# Editing a minibinder against a halobacterial output domain protein

The target is a halobacterial output domain-containing protein from Natrialbaceae.

Target sequence: MAQTESVSVQVVRKVADCEGVDPAALQPPLQTVIDTDALDSLFRLGDETTHADGVVEFTYKGYPVTVDSTGRVDVAQPRASNDCTSGETTE

Starting minibinder: SETLYLEFVNLLNSIVPEVPDYEEFMKELYEIIREARELSEKKMEEIYRMAMKRKAEFKALKSKKEKKKLLKEILRELRKAIKEALKEQNN

Predicted starting complex, target first:
Amino acid sequence: MAQTESVSVQVVRKVADCEGVDPAALQPPLQTVIDTDALDSLFRLGDETTHADGVVEFTYKGYPVTVDSTGRVDVAQPRASNDCTSGETTE
Amino acid sequence: SETLYLEFVNLLNSIVPEVPDYEEFMKELYEIIREARELSEKKMEEIYRMAMKRKAEFKALKSKKEKKKLLKEILRELRKAIKEALKEQNN
Repeated sequence: MAQTESVSVQVVRKVADCEGVDPAALQPPLQTVIDTDALDSLFRLGDETTHADGVVEFTYKGYPVTVDSTGRVDVAQPRASNDCTSGETTE
Repeated sequence: SETLYLEFVNLLNSIVPEVPDYEEFMKELYEIIREARELSEKKMEEIYRMAMKRKAEFKALKSKKEKKKLLKEILRELRKAIKEALKEQNN
């Protein structure tokens, strides 16, 4: 079966690429910033015409993220600074 | 493939933070994620389908106390299933 990557996984993968880290270990999880079930459902349930009205925009780890009306994910670099602060991990 | 594994990781990250005091599950969550990475594609698909079914049950609950109880069961079941799958593919 051909596997289509969900929008949420595409975001995680692209941000991890920007950070140079393993997408499975990316912290904090994307799910702390946006409802990923809602995001993925928008593009899984609709065809190309059901989301013609909108673009989803948010910031994750300081990276501006845009998901266009066709579900295409774009991740940009932060404009003035890298606000990617390592979260304190208490062991 | 890595796509299905990352879908699994995102799934877990979508339910764990919904319970009160979810930090107590983070060590177990990380171990599940680490162990699941070693699954074959076929075993990963089986584990992912199990997780999806349990997530649907989790989301249907309204009580945070009930959600926390179910999350404990889900994580235990997933870890057990992953360990058995790893044993089968290595023998």

Every structure and binding outcome here comes from computation rather than experiment.

1. What happens with isoleucine in place of Asn13, in the binder's helix 1? Prediction: affinity decreases sharply. Asn13 rests against target Pro29, while the variant has no reliable placement on the target. A hydrophobic residue might seem a natural partner for proline, but isoleucine's branch near the backbone may fit poorly here. The starting sequence remains the working design.

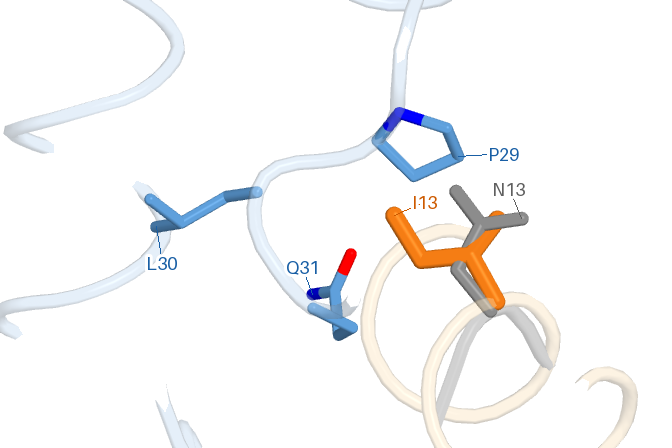
Isoleucine in place of Asn13, laid onto the earlier pose near target Pro29, Leu30 and Gln31, with the old side chain gray, the new one orange and target residues blue. Here and below, any dashes link polar atoms that lie close in one sampled model; the text goes by what most predictions agree on, which may be fewer bonds.

2. What about arginine in place of Asn13, isoleucine in place of Tyr30 and lysine in place of Arg76? Prediction: the variant ranks worse and is dropped. Arg13 keeps the contact with target Pro29 and adds a hydrogen bond to the backbone of target Ala24. In helix 2, Ile30 loses the tyrosine's light touch on target Gln27, while position 76, in helix 4, stays out of the interface. The new hydrogen bond is not enough to carry this combination.

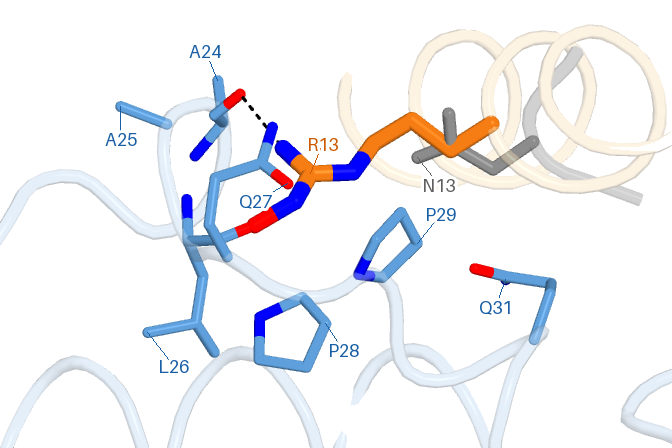
Arginine in place of Asn13, beside target Ala24, Gln27 and Pro29.

3. How does alanine in place of Leu11, in helix 1, fare? Prediction: binding is essentially unchanged. Neither side chain makes lasting contact with the target, which probably explains why the smaller one is tolerated. The working design keeps leucine.

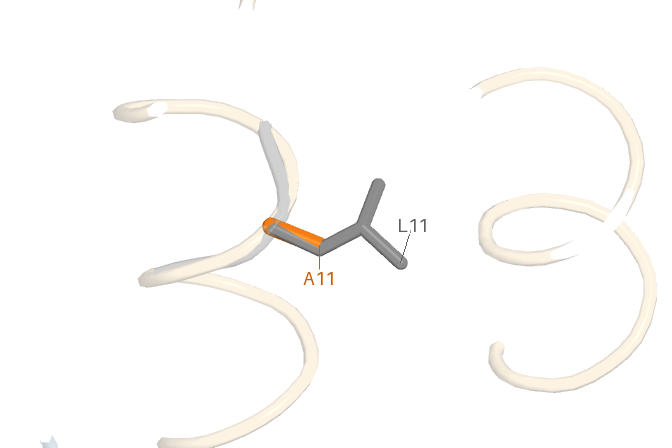
Alanine in place of Leu11, with no target residue close enough to draw.

4. What comes of methionine in place of Glu2, lysine in place of Leu6 and tyrosine in place of Arg37? Prediction: the variant binds far more weakly and is discarded. Its position on the target is uncertain. The edits remove the salt bridges from Glu2, in the opening loop, to target Arg13 and from Arg37, in helix 2, to target Asp22. They also put a charge where Leu6 meets the nonpolar target residues Val9, Pro23 and Ala24. Any of these could be costly.

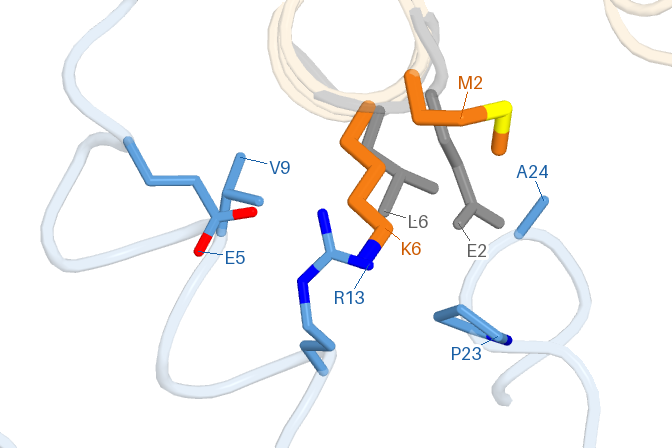
Lysine in place of Leu6 and methionine in place of Glu2, laid onto the earlier pose near target Val9, Arg13, Pro23 and Ala24.

5. Does valine in place of Ile82, in helix 4, make a difference? Prediction: the ranking stays about the same. This edit trims a single carbon from a side chain that does not engage the target before or after. It is not carried forward.

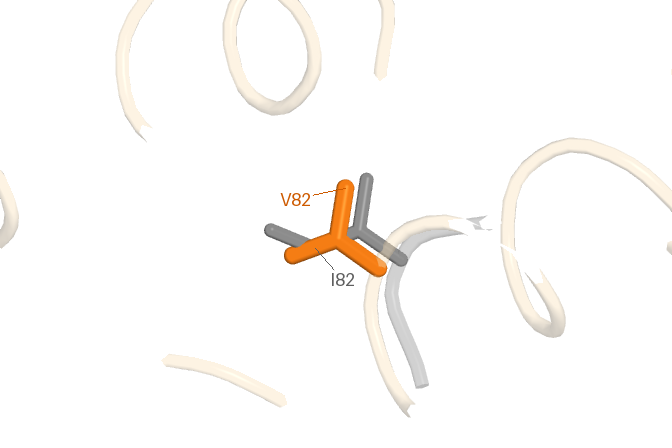
Valine in place of Ile82, with no target residue within drawing range.

6. What follows from isoleucine in place of Glu7, alanine in place of Ser14 and lysine in place of Arg37? Prediction: binding is greatly reduced, so the working design stands. No dependable complex emerges. Glu7, in helix 1, hydrogen bonds to the side chain and backbone of target Ser6 and leans on target Val9. Ser14 only grazes target Gln31, Thr36 and Asp37. Lysine preserves the charge at position 37 but may not reproduce arginine's pairing with target Asp22. The three effects cannot be separated.

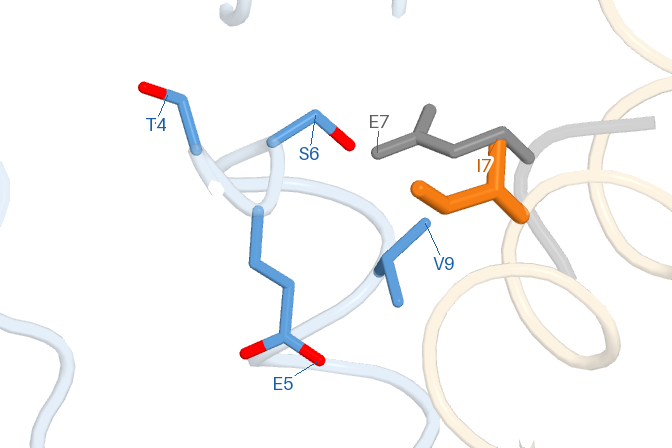
Isoleucine in place of Glu7, near target Glu5, Ser6 and Val9.

7. How does helix 1 take tryptophan in place of Leu6, serine in place of Glu7 and tyrosine in place of Val9? Prediction: the edits strongly destabilize the complex and are set aside. The variant finds no clear docking position. Large rings replace the leucine nestled against target Val9, Pro23 and Ala24 and the valine skimming target Ala24, so crowding is plausible. Serine also has much less reach than the glutamate that bonds to target Ser6.

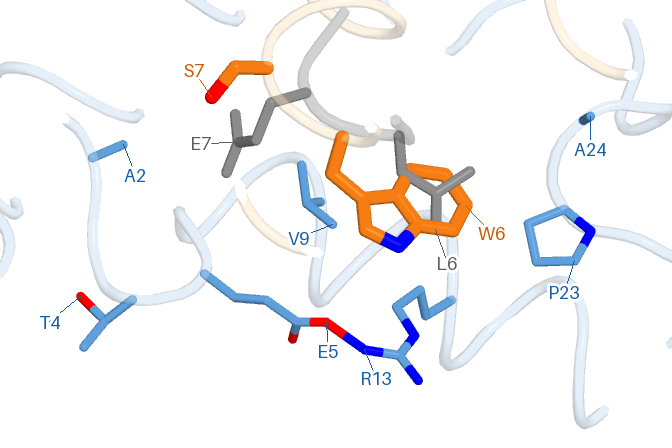
Tryptophan in place of Leu6 and serine in place of Glu7, near target Val9, Arg13, Pro23 and Ala24.

8. What about tyrosine in place of Glu7, glutamine in place of Asn13 and isoleucine in place of Ser14? Prediction: affinity decreases steeply, and none of the edits is kept. The modelled arrangement is too uncertain to show new contacts. Glutamine is a modest extension beside target Pro29, whereas tyrosine and isoleucine add considerable bulk near target Ser6 and Gln31, respectively. That bulk may be hard to accommodate.

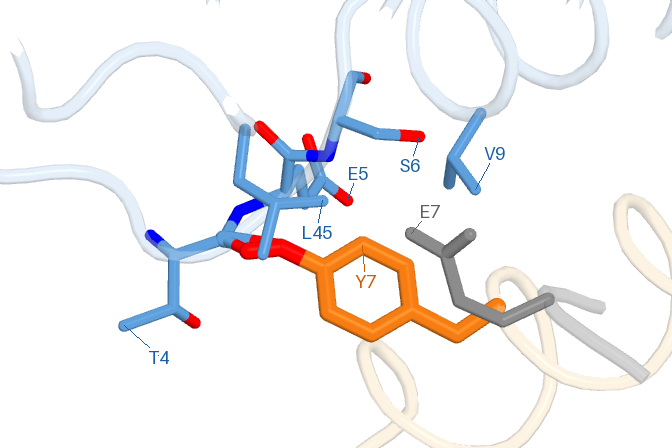
Tyrosine in place of Glu7, near target Glu5, Ser6, Val9 and Leu45.

9. What is the effect of tryptophan in place of Glu2, arginine in place of Ser14 and arginine in place of Tyr30? Prediction: the variant ranks far worse and is left behind. Arginine at position 14 could in principle pair with target Asp37, but there is no trustworthy structure to support that. Meanwhile, Glu2's salt bridge to target Arg13 goes, as does the tyrosine beside target Gln27.

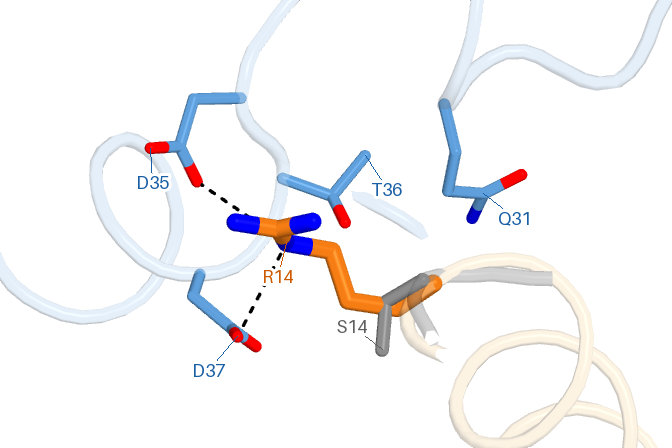
Arginine in place of Ser14, near target Gln31, Asp35, Thr36 and Asp37.

10. How does the binder respond to threonine in place of Ser1, asparagine in place of Thr3 and lysine in place of Tyr5? Prediction: binding is much weaker, and the working design stays as it is. The variant's placement is unresolved. In the opening loop, Ser1 brushes target Gln3, and Thr3 hydrogen bonds to target Glu5 and Arg13. In helix 1, Tyr5 covers target Ala24, and a flexible, charged lysine may be a poor substitute for that ring.

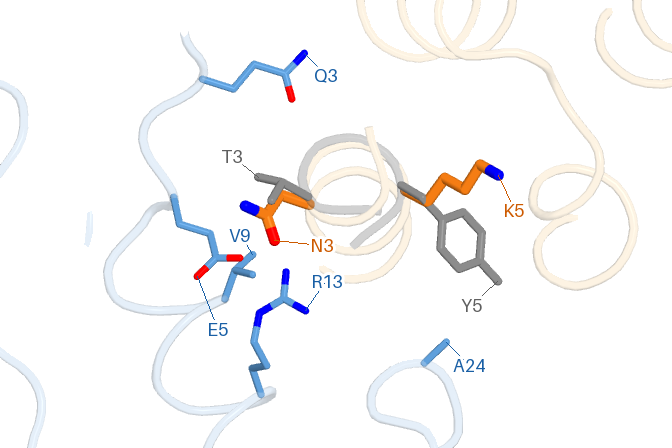
Asparagine in place of Thr3 and lysine in place of Tyr5, laid onto the earlier pose near target Glu5, Arg13 and Ala24.

11. What happens with leucine in place of Asn10, glutamine in place of Asn13 and tyrosine in place of Pro17? Prediction: affinity increases, and this becomes the working design. Asn10 touches only target Val9, whereas Leu10 also reaches target Ser8 and Val12. Gln13 maintains the contact with target Pro29. Tyr17 lies against target Pro29 and Thr32, where the proline had no regular partner. Broader nonpolar contact along helix 1 is a likely explanation, though no edit can take sole credit. Gln13 also appears in variant 8, so its companions evidently matter.

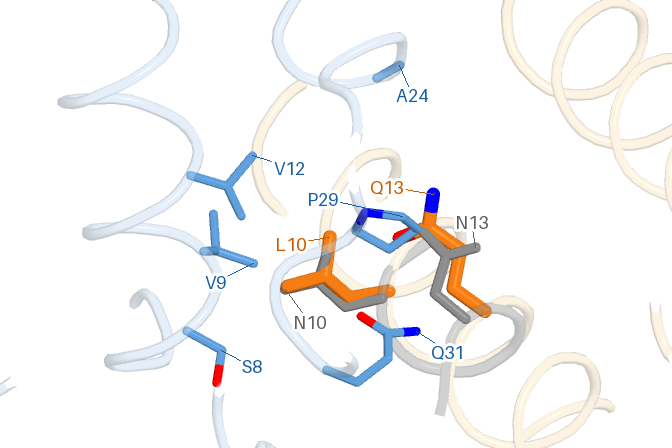
Leucine in place of Asn10 and glutamine in place of Asn13, near target Ser8, Val9, Val12 and Pro29.

12. What comes of leucine in place of Gln13, tryptophan in place of Tyr17 and serine in place of Lys55? Prediction: the complex is greatly destabilized, so the edits are dropped. No convincing binding arrangement remains. Both side chains around target Pro29 change, one losing its amide and the other gaining a larger ring. In helix 3, uncharged serine cannot replace Lys55's salt bridge to target Asp37. Either region could be responsible.

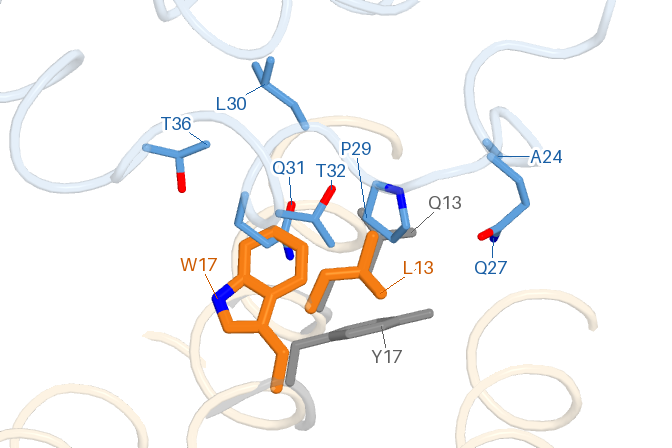
Tryptophan in place of Tyr17 and leucine in place of Gln13, laid onto the earlier pose near target Pro29, Gln31 and Thr32.

13. What does glycine in place of Leu6 do on its own? Prediction: the variant binds far more weakly, and leucine stays. The binder no longer settles into a credible position. Glycine removes the side chain that fits against target Val9, Pro23 and Ala24, and may loosen helix 1 too. Together with the lysine and tryptophan variants, this suggests a site suited to a medium-sized hydrophobic residue.

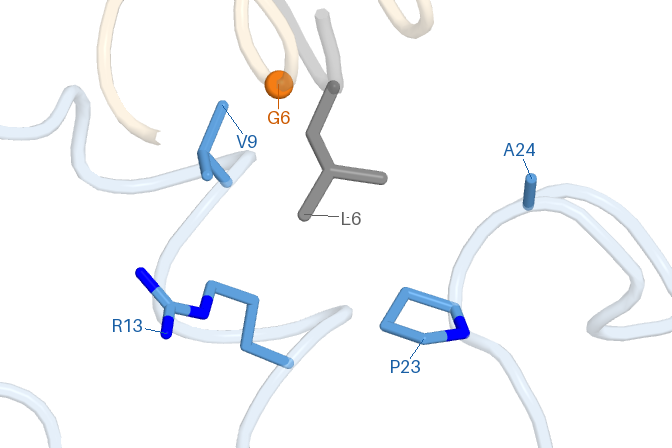
Glycine in place of Leu6, near target Val9, Arg13, Pro23 and Ala24.

14. What about proline in place of Glu7, valine in place of Ser14 and glutamate in place of Asp21? Prediction: binding is improved, and all three edits join the working design. Pro7 keeps the contact with target Val9 but gives up the hydrogen bonds to target Ser6. Val14 sits against target Gln31, which serine only grazed, and loop position 21 remains outside the interface. Elsewhere, Leu6 gains contact with target Val12, while Thr3 lets go of target Glu5 and Arg13.

Closer nonpolar packing may outweigh the lost hydrogen bonds, and proline is often tolerated near the beginning of a helix. Since the bonds to target Ser6 are dispensable here, their loss alone is a doubtful explanation for variants 6 to 8.

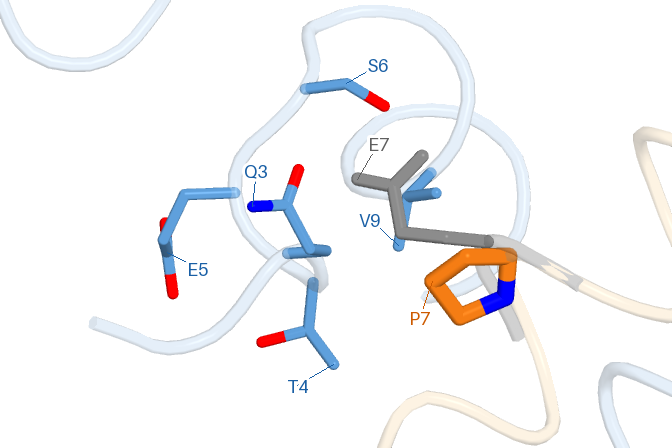
Proline in place of Glu7, near target Glu5, Ser6 and Val9.

15. Does phenylalanine in place of Tyr30, in helix 2, matter? Prediction: affinity decreases markedly, so tyrosine is retained. Tyr30 makes only glancing contact with target Gln27, and Phe30 has no persistent contact with the target. So faint a touch hardly explains the size of the effect. Still, the hydroxyl is the only chemical difference, which suggests a polar role that the isoleucine and arginine tried earlier may also fail to fill.

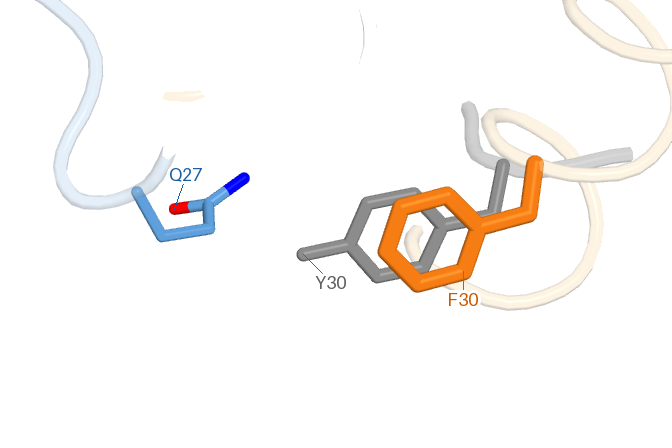
Phenylalanine in place of Tyr30, beside target Gln27.

16. What follows from alanine in place of Leu10, histidine in place of Val14 and histidine in place of Tyr48? Prediction: the variant ranks much worse and is discarded. Where it would sit on the target is unclear. Alanine is probably too short to cover target Ser8, Val9 and Val12 as leucine does, and histidine brings a polar ring to valine's spot against target Gln31. Tyr48, in helix 3, is not an interface residue, though editing it could affect the fold.

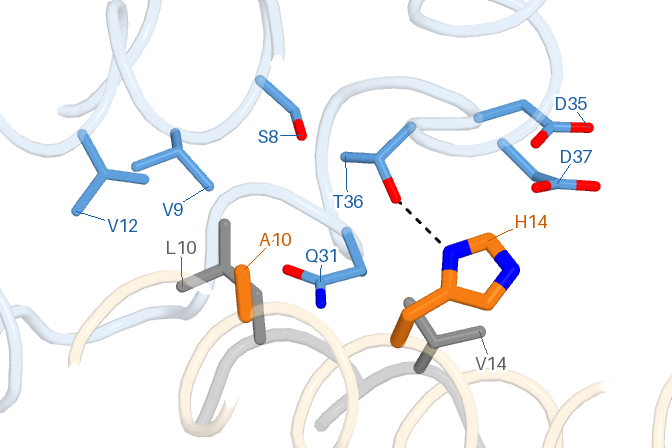
Histidine in place of Val14 and alanine in place of Leu10, near target Ser8, Val9, Val12 and Gln31.

17. How do glutamine in place of Glu2, tryptophan in place of Val9 and histidine in place of Lys59 fare? Prediction: binding is severely reduced, and the working design is unchanged. The complex cannot be modelled with any assurance. Glu2 no longer holds the target at this stage, making the other edits likelier causes. Tryptophan may be too large where Val9 now rests on target Ala24. In helix 3, mostly neutral histidine is a weak stand-in for Lys59's salt bridge to target Asp37.

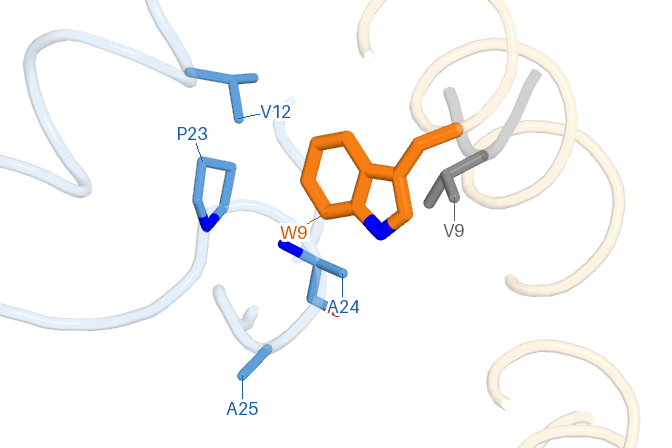
Tryptophan in place of Val9, near target Val12, Pro23, Ala24 and Ala25.

18. What is the effect of glutamate in place of Met26, in helix 2? Prediction: the variant binds more tightly and becomes the working design. Neither residue makes sustained contact with the target, so the contacts do not explain the gain. An indirect effect on the binder's shape or charge distribution is possible.

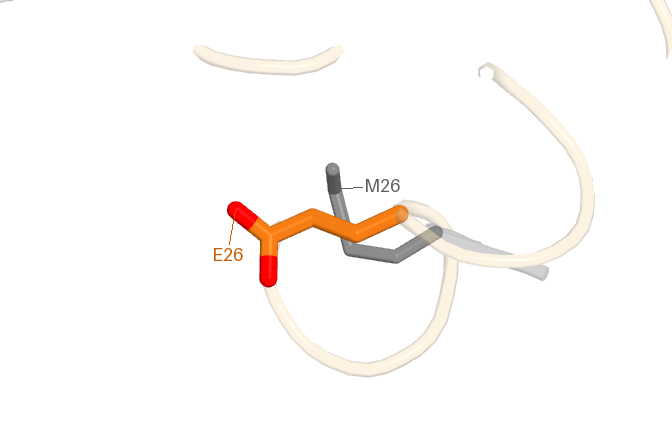
Glutamate in place of Met26, with no target residue near enough to draw.

19. What happens with alanine in place of Leu10, lysine in place of Gln13 and isoleucine in place of Val14? Prediction: affinity decreases greatly, and the edits are not adopted. The variant lacks a well-defined position on the target. As in variant 16, alanine strips away most of the side chain that meets target Ser8, Val9 and Val12. Lysine adds charge beside target Pro29, and isoleucine adds bulk against target Gln31, so the loss cannot be pinned on position 10 alone.

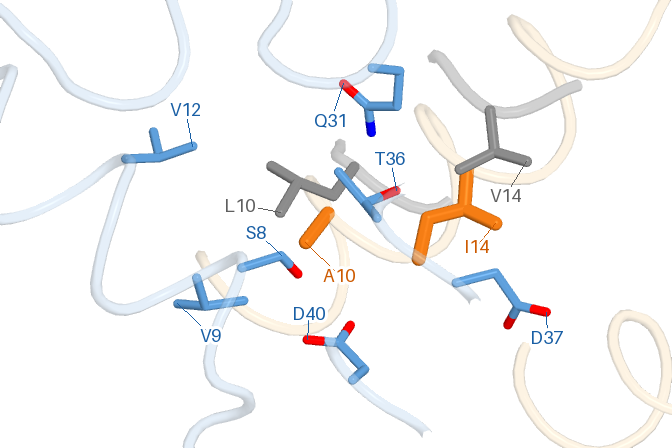
Alanine in place of Leu10 and isoleucine in place of Val14, near target Ser8, Val9, Val12 and Gln31.

The best design overall is variant 18, which carries the edits from variants 11 and 14 plus Glu26. It ranks far better than the starting design, and its interface is predicted with confidence.

Final sequence: SETLYLPFVLLLQVIVYEVPEYEEFEKELYEIIREARELSEKKMEEIYRMAMKRKAEFKALKSKKEKKKLLKEILRELRKAIKEALKEQNN

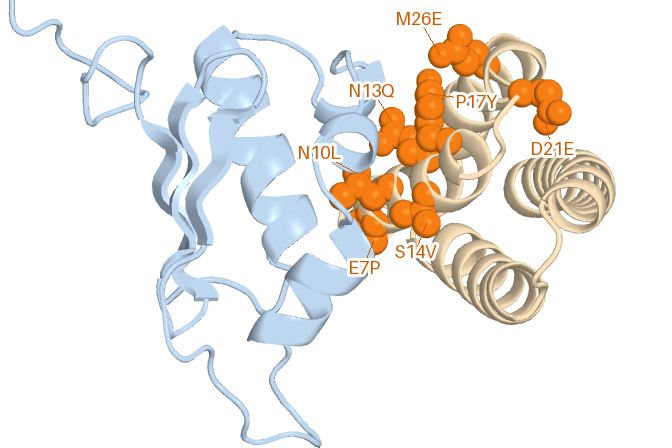
The final complex, with the target pale blue, the binder pale orange and side chains that differ from the start shown as orange spheres.

For this target, the predictions favor a largely nonpolar face on the binder's helix 1. Leu6 meets target Val9, Val12, Arg13 and Pro23, and Leu10 covers target Ser8, Val9 and Val12. Compact side chains fit around them: Pro7 against target Val9, Val9 against target Ala24, and Val14 against target Gln31. Aromatic rings suit the ends, with Tyr5 on target Ala24 and Tyr17 on target Pro29 and Thr32. Position 13, also beside target Pro29, does best with an amide. Most of these preferences come from combined edits, so the evidence supports the set more than any one member.

The favored design also has polar anchors on the other helices. Tyr30 hydrogen bonds to target Gln27 in the final model, which fits the cost of removing its hydroxyl. Arg37 forms a salt bridge with target Asp22, and Lys55 and Lys59 both pair with target Asp37. Glu26 helps for reasons the contacts do not reveal.

The clearest things to avoid, each predicted to be costly on its own, are glycine at binder position 6, isoleucine at 13 and phenylalanine at 30. More tentatively, the predictions argue against large rings at 6, 7 and 9, alanine at 10, side chains larger than valine at 14, and replacing the basic residues that face the target's aspartates.